Reshaping a minibinder against an HNH nuclease domain-containing protein

The surface this binder covers is built mostly from helices and the loops beside them, with greasy side chains lying among acidic and basic ones. It belongs to an HNH nuclease domain-containing protein from Lachnospiraceae. Every structure and effect described here comes from computer prediction, and no binding was measured.

The target sequence, which may be one domain of the protein: MLEKYNAAVYREKYPISVEILHKAYIDEGKTLKEMCNIIGVTSPITVSKILKAYGFDTNKNSKATNQTKNGRTDKEFKQLLIEEYVKNRRSIDSIAQELSVSNRTILNYLKRYGISRRSRNEKSSCFTGGRNICSNGYVEIIVPGHPATNARGYVYEHRIVAEKKLGRYLRSDEVVHHIDGNKTNNSPDNLIVLSNEDHATLHALLKSGMSYEDAIREVLL

The starting binder, 66 residues long: SEVARLERRLYKMRVLIRAQRQLLAEAREAGESPELQQKYADELRDSMRAYRKYMRYLAAARRRAQ

In silico complex, binder last:
Amino acid sequence: MLEKYNAAVYREKYPISVEILHKAYIDEGKTLKEMCNIIGVTSPITVSKILKAYGFDTNKNSKATNQTKNGRTDKEFKQLLIEEYVKNRRSIDSIAQELSVSNRTILNYLKRYGISRRSRNEKSSCFTGGRNICSNGYVEIIVPGHPATNARGYVYEHRIVAEKKLGRYLRSDEVVHHIDGNKTNNSPDNLIVLSNEDHATLHALLKSGMSYEDAIREVLL
Amino acid sequence: SEVARLERRLYKMRVLIRAQRQLLAEAREAGESPELQQKYADELRDSMRAYRKYMRYLAAARRRAQ
């Protein structure tokens, strides 16, 4: 039954070079439909299964990051654990009881997903809110449960403020622009969300000598 | 309500079960040790048994809410 995915069977049936898949899918950014001709199949669904069999992440957002064989970070259960354990601060015991599994099962998934355990090598059971200015000039804060946290649990403050204004998480093609150019001024009225394309356009217009007000008007209107 | 609470729990259990199925499938494809594969299979079996139990609780709760 095709319900049980079998990567070894797919690799055997479709013996294509990982380097060819990487070049087409990651480096050149080809769609699943475009990949059909390269692999010699008619269905993008089959292409997706082949890419998964060779370790590629077929999630649309993950493709935008150009990650390789470890691009399976957007799993449903990972997102659930981030929401419950990190964002909502639920205990491992509470989550395990709700799901009818052992605490060790939850711990193992946290480890697999790279989610830091709150009590491991820490003295506090709750987030204490460190604020740090990175070498690139941006302000970072600790925000439990945010999907964009780095390995130390920090996320850019401007991202948090902008997402609060939007009422949603930023998309992978969106950036936050500081209107006054001051990377530490994260007042909501100083932040604007632009697509990568619009942000590049804005910078090009400013470099050409256009005033900031005119350039913003051109990009937003 | 009791029905809404059970529905949320069962949703989260389905998300876990999908992850367990994927983990077991990946372990088999990668040729992980038989002990690890059996551990994952046992965990999936136990989760499915629990899921069926809570489906019965939901059915009973829905009848009480009539």
């Amino acid at each position: 039954m095709l319900e049980k995915y079998n990567a070894a069977v797919y690799r055997e049936k479709y013996p294509i070079s990982v380097e060819i898949l990487h070049k087409a899918y990651i480096d050149e950014g080809k769609t699943l439909k475009e990949m059909c001709n390269i692999i010699g199949v008619t269905s993008p669904i089959t292409v997706s299964k082949i890419l998964k069999a060779y370790g590629f992440d077929t999630n649309k957002n993950s493709k935008a990051t150009n990650q390789t064989k470890n691009g399976r970070t957007d799993k449903e259960f990972k997102q659930l654990l981030i929401e419950e354990y990190v964002k909502n601060r639920r205990s491992i015991d509470s989550i395990a009881q709700e799901l009818s599994v052992s605490n060790r099962t939850i711990l193992n998934y946290l480890k697999r997903y790279g989610i830091s355990r709150r009590s491991r090598n820490e003295k506090s059971s709750c987030f204490t809110g460190g604020r740090n200015i990175c070498s690139n000039g941006y302000v970072e804060i600790i925000v439990p449960g945010h999907p964009a946290t780095n390995a130390r649990g920090y996320v850019y403050e401007h991202r948090i403020v902008a997402e609060k204004k939007l009422g949603r998480y930023l998309r992978s093609d969106e950036v936050v622009h500081h209107i006054d150019g001051n990377k530490t001024n994260n007042s909501p009225d100083n932040l604007i969300v632009l697509s990568n394309e619009d942000h590049a356009t804005l910078h090009a217009l400013l470099k050409s000598g256009m005033s900031y007000e005119d350039a913003i008007r051109e990009v937003l209107l | 309500s009791e029905v809404a609470r059970l529905e949320r729990r069962l949703y989260k259990m389905r998300v876990l079960i999908r992850a367990q199925r994927q983990l077991l499938a990946e372990a088999r494809e990668a040729g992980e040790s038989p002990e690890l594969q059996q551990k994952y299979a046992d965990e999936l079996r136990d989760s499915m048994r629990a899921y069926r139990k809570y489906m019965r609780y939901l059915a009973a709760a829905r009848r009480r809410a009539q």

The binder has two helices and meets the target mainly through the first. Each variant is made from the best design so far, called the parent, and compared with it.

What happens with L16I, in the first helix? Predicted affinity decreases sharply. The binder's Leu16 rests against target Phe77 and Leu99, and with isoleucine there the model cannot place the binder reliably. The two side chains are equally large and greasy, but isoleucine branches closer to the backbone, so shape probably matters here.

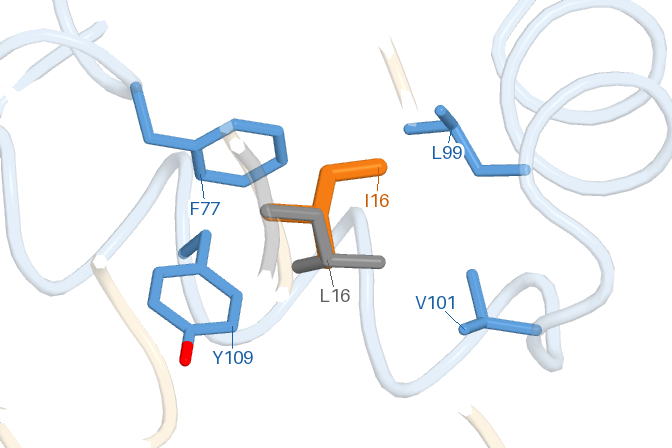
L16I near target Phe77, Leu99, Val101 and Tyr109, with the old side chain gray, the new one orange and the target's residues blue. Each close-up shows one of several predicted models, with close polar atoms joined by dashes; the text goes by what most predictions agree on, which may be fewer bonds.

How does Y40H, in the second helix, fare? It is predicted to bind much worse. The binder's Tyr40 only grazes target Arg112, yet the histidine variant has no dependable placement. So faint a contact does not explain the loss.

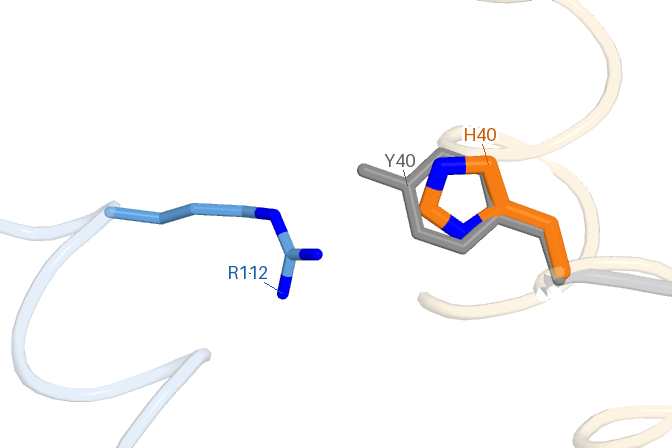
Y40H beside target Arg112.

What about V15K, R18S and K39R together? They are predicted to weaken binding greatly, leaving the complex uncertain. In the parent, Val15 sits against target Glu76, Phe77 and Leu80, Arg18 forms a salt bridge with Glu76, and Lys39 brushes target Asn108. Putting a charge on a greasy patch and removing a salt bridge could each be costly, but the effects cannot be separated.

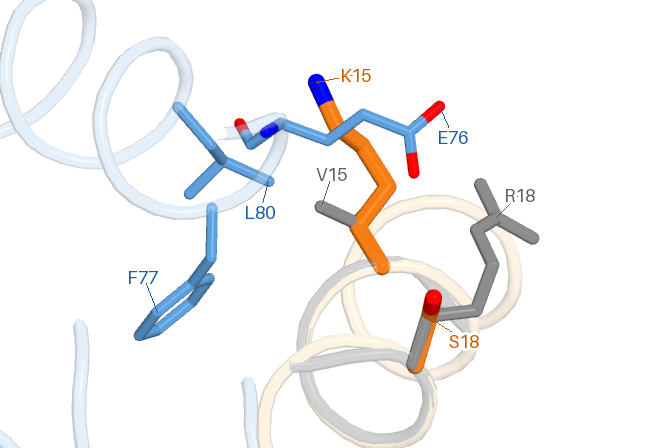
V15K and R18S with target Glu76, Phe77 and Leu80.

What do K12R and E26Q do as a pair? The variant is predicted to bind far worse. The binder's Lys12 lies along target Leu80 and Glu98 and makes salt bridges with Glu84 and Glu98, close to the target's positive Arg90. Binder Glu26 has no stable contact. The variant settles into no clear position, perhaps because arginine's broader tip fits this spot poorly, though E26Q may contribute.

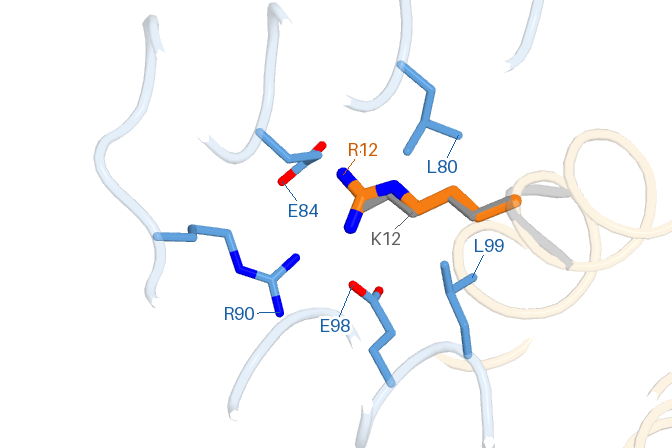
K12R among target Leu80, Glu84, Arg90, Glu98 and Leu99.

And V15L by itself? Predicted affinity decreases. The parent's contacts from Val15 to target Glu76, Phe77 and Leu80 give way to an uncertain complex. Leucine is also hydrophobic, so greasiness alone seems insufficient. It adds a carbon and moves the branch away from the backbone, and either could spoil the fit.

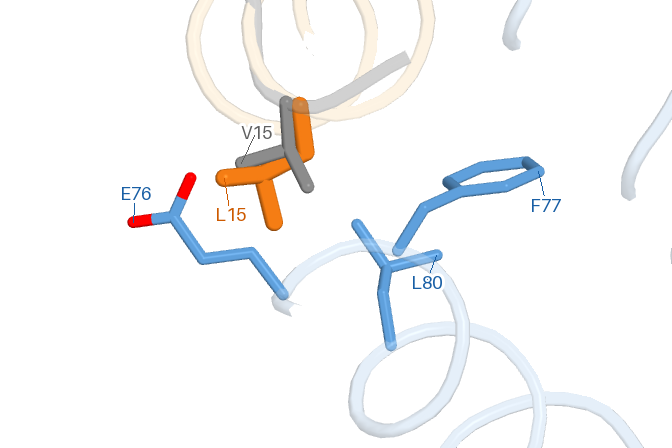
V15L against target Glu76, Phe77 and Leu80.

Where do L23V, M55E and Y57F lead? This variant is predicted to bind better and becomes the parent. Binder Leu23 lies against target Arg112, whereas Val23, in a shifted pose, meets both Arg112 and Tyr109. A shorter side chain may let the helix settle toward the tyrosine ring. Positions 55 and 57, in the second helix, make no lasting target contact before or after, but they could act indirectly, so the credit belongs to the set.

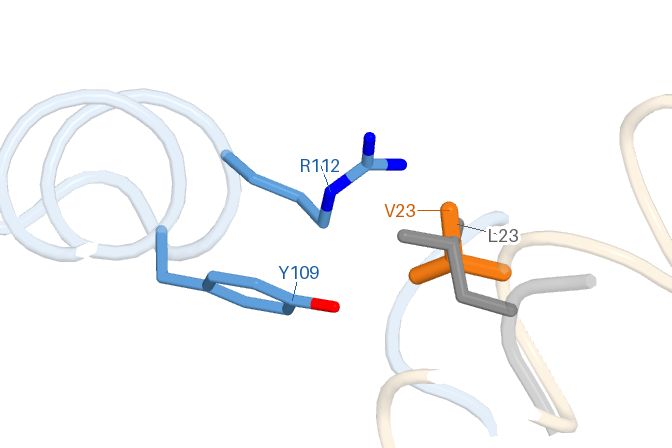
L23V beside target Tyr109 and Arg112.

What comes of M13S with E26Q? The pair is predicted to be harmful. Binder Met13 leans on target Leu99, a contact the small, polar serine loses. The binder adopts a different pose, and position 26, whose glutamate sits near the like-charged target Asp74 in the parent, now touches target Ser208 and hydrogen bonds to its backbone. A new hydrogen bond need not be progress when it comes with a different placement and lost hydrophobic packing.

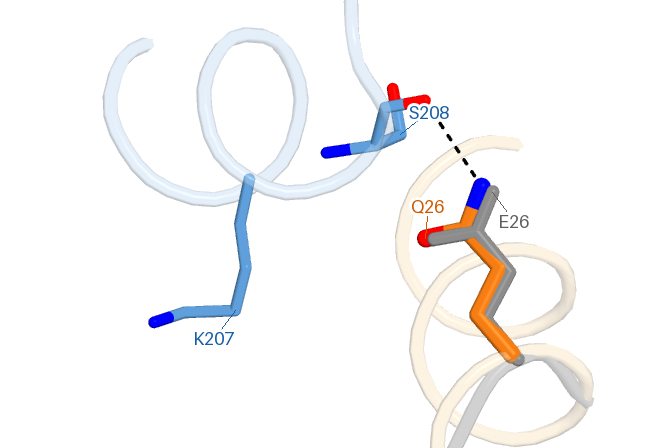
E26Q near target Lys207 and Ser208, with the old binder laid onto the new pose.

How about M13Y alone? It is predicted to weaken binding severely. The parent's Met13 contacts target Leu99, while the tyrosine variant cannot be docked with any certainty. Taken with the serine variant, this suggests that the position suits a flexible, nonpolar chain better than a small polar group or a rigid ring.

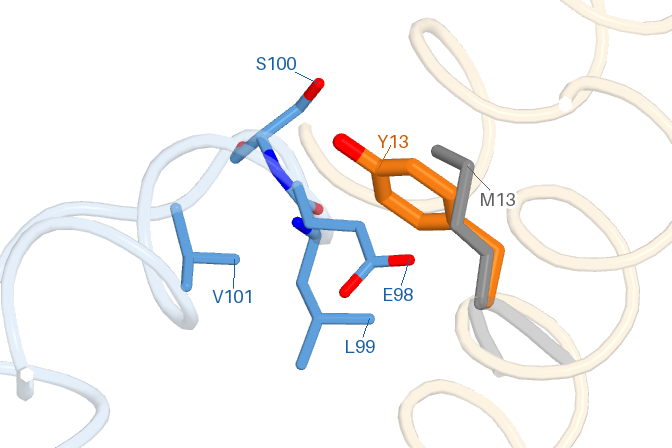
M13Y next to target Glu98, Leu99, Ser100 and Val101.

What is the effect of V23R and A25D? Predicted affinity drops steeply, and no reliable complex emerges. Binder Val23 nestles against target Tyr109 and Arg112, so an arginine there would bring bulk and positive charge up to another arginine. That is a plausible cause, although A25D, at a position with no regular target contact, could also unsettle the helix, since aspartate is a poor helix former.

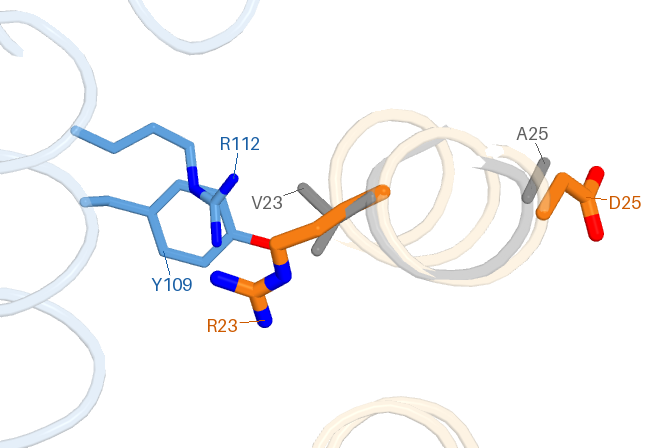
V23R and A25D, shown with target Tyr109 and Arg112.

What does E43K do in the second helix? The replacement is predicted to be very harmful. Binder Glu43 has only a glancing contact with target Thr105, and the lysine variant has no convincing pose. That contact explains little. Reversing the charge may matter because the binder is already rich in arginine and lysine.

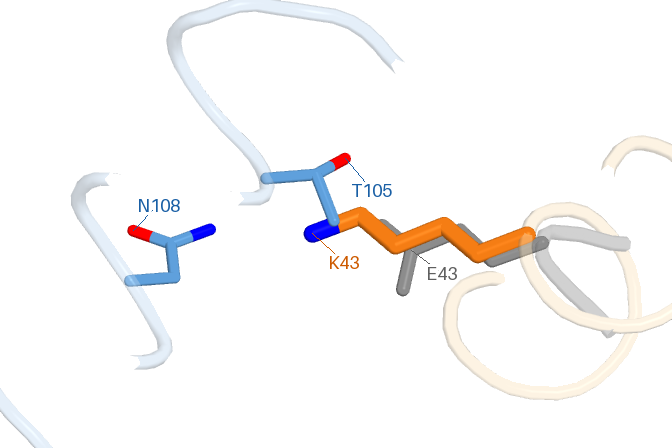
E43K near target Thr105 and Asn108.

How does L16I behave on this parent, joined by A50Q? The variant is predicted to bind much worse. Binder Leu16 still rests on target Phe77 and Leu99, Ala50 just reaches target Ser100, and with both replaced the placement becomes uncertain. L16I is damaging alone in the starting design, so it could account for this result, leaving the effect of A50Q unknown.

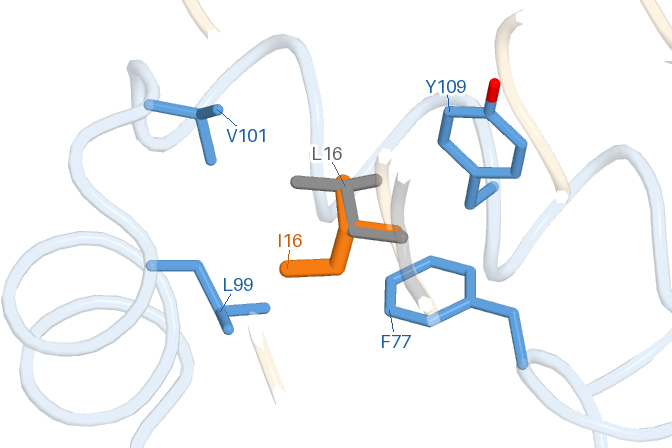
L16I with target Phe77, Leu99, Val101 and Tyr109.

What follows from V15I and Q20M? Together they are predicted to strengthen binding, and both carry forward. Binder Ile15 keeps valine's contacts with target Glu76, Phe77 and Leu80. Gln20 skims target Tyr109, while the less polar Met20 lightly touches Val101 and Thr105 as well. The pose shifts, and binder Leu16 gains a contact with Val101. Neither replacement is isolated, but isoleucine shares valine's branch next to the backbone, which may be why it is accommodated where leucine is not.

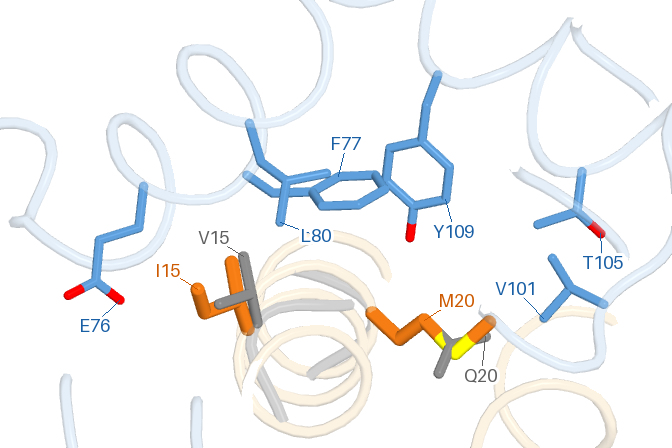
V15I and Q20M with target Glu76, Phe77, Leu80, Val101, Thr105 and Tyr109.

And Y40S? Predicted affinity increases greatly, making this variant the parent. The faint contact between binder Tyr40 and target Arg112 disappears, Ser40 makes no lasting contact of its own, and the pose shifts. The contacts do not explain the gain. Removing the ring may let the binder seat itself better, which would fit with histidine, another ring, failing to help, though that variant has a different parent.

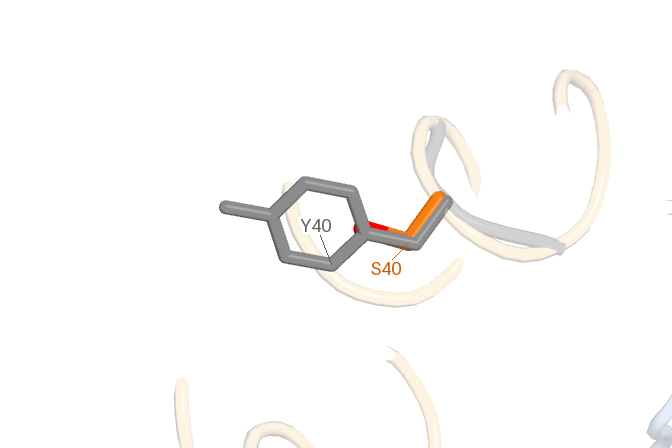
Y40S, with no target residue close enough to be drawn.

What do E2R and M48F bring? They are predicted to weaken binding substantially. Neither Glu2, at the start of the binder's first helix, nor Met48, in the second, has a persistent target contact, and neither do their replacements. The pose shifts nonetheless. The cause is unclear, and could lie in the binder's own packing or charge.

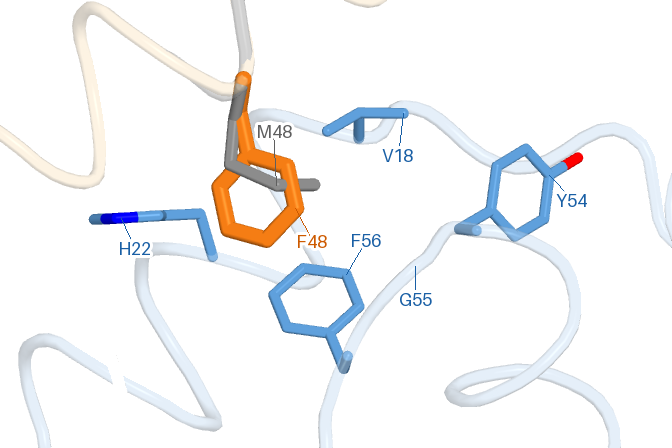
M48F with target Val18, His22, Tyr54, Gly55 and Phe56, the old binder laid onto the new pose.

How do L16Q and L24D turn out? The variant is predicted to bind far worse and has no trustworthy placement. In the parent, Leu16 contacts target Phe77, Leu99, Val101 and Tyr109, a largely hydrophobic cluster likely to offer glutamine's amide few partners. Binder Leu24 makes no regular target contact, but an aspartate there could destabilize the binder, so the blame may be shared.

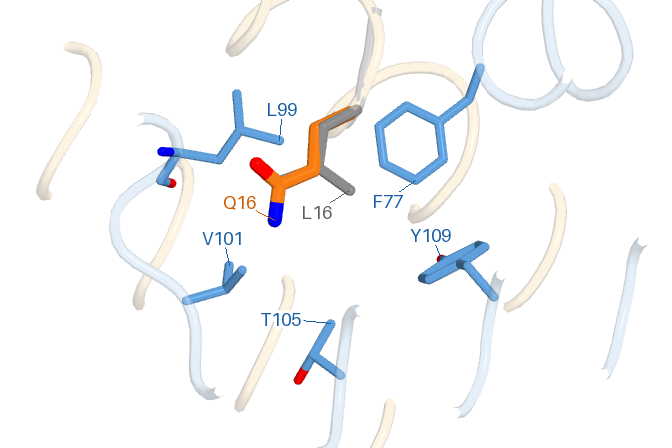
L16Q among target Phe77, Leu99, Val101, Thr105 and Tyr109.

What happens with K12E? Predicted affinity falls a long way, and the model finds no dependable complex. Binder Lys12 lies across target Leu80 and pairs with target Glu84 and Glu98. Glutamate would trade both salt bridges for repulsion, and the nearby target Arg90 apparently cannot compensate. With the arginine variant in mind, both lysine's charge and its slender shape may matter.

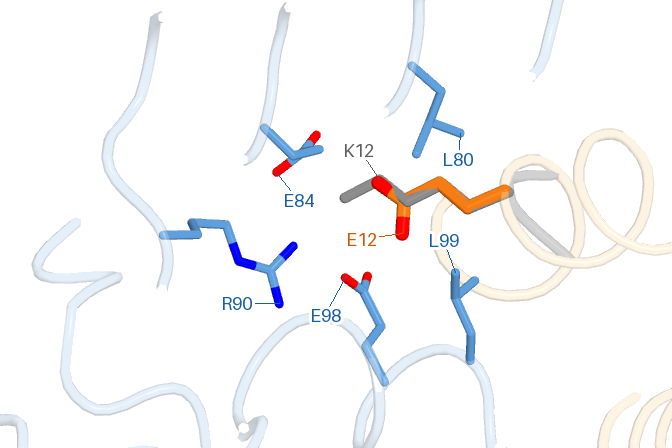
K12E among target Leu80, Glu84, Arg90, Glu98 and Leu99.

The best design overall carries V15I, Q20M, L23V, Y40S, M55E and Y57F. It is predicted to bind much better than the starting design, and its interface is modelled with confidence.

Its sequence: SEVARLERRLYKMRILIRAMRQVLAEAREAGESPELQQKSADELRDSMRAYRKYERFLAAARRRAQ

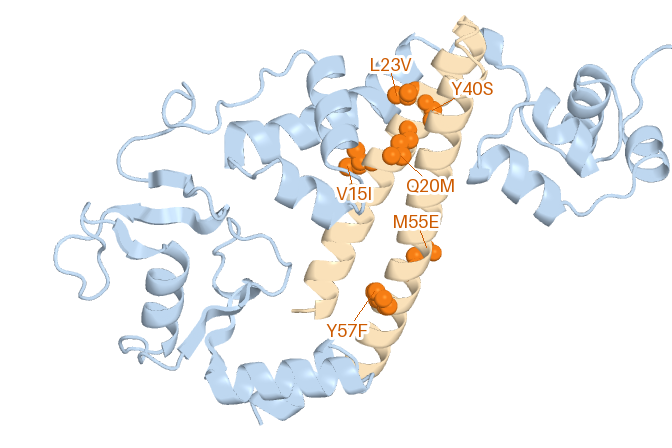
The final complex, with the target pale blue, the binder pale orange and the side chains that differ from the start as orange spheres.

For this target, the predictions favor a first helix with a closely fitted hydrophobic face. That means leucine at binder position 16 against target Phe77, Leu99, Val101 and Tyr109, isoleucine or valine at 15 against Phe77 and Leu80, and methionine at 13 against Leu99. Small nonpolar side chains continue the face, with binder Ala19 on target Phe77 and Tyr109, and Val23 on Tyr109 and Arg112.

Around that face, the predictions favor complementary charges, notably binder Lys12 with target Glu84 and Glu98. In the final model, binder Arg18 also pairs with target Glu76, Glu26 with Arg112 and Glu29 with Lys63, while binder Arg9 hydrogen bonds to the backbone of Glu98. In the second helix, serine is preferred to a ring at position 40. The changes to avoid, as modelled, are charge reversals at 12 and 43, altered branching at 15 and 16, a ring at 13 and, less certainly, polar or charged side chains on the hydrophobic face.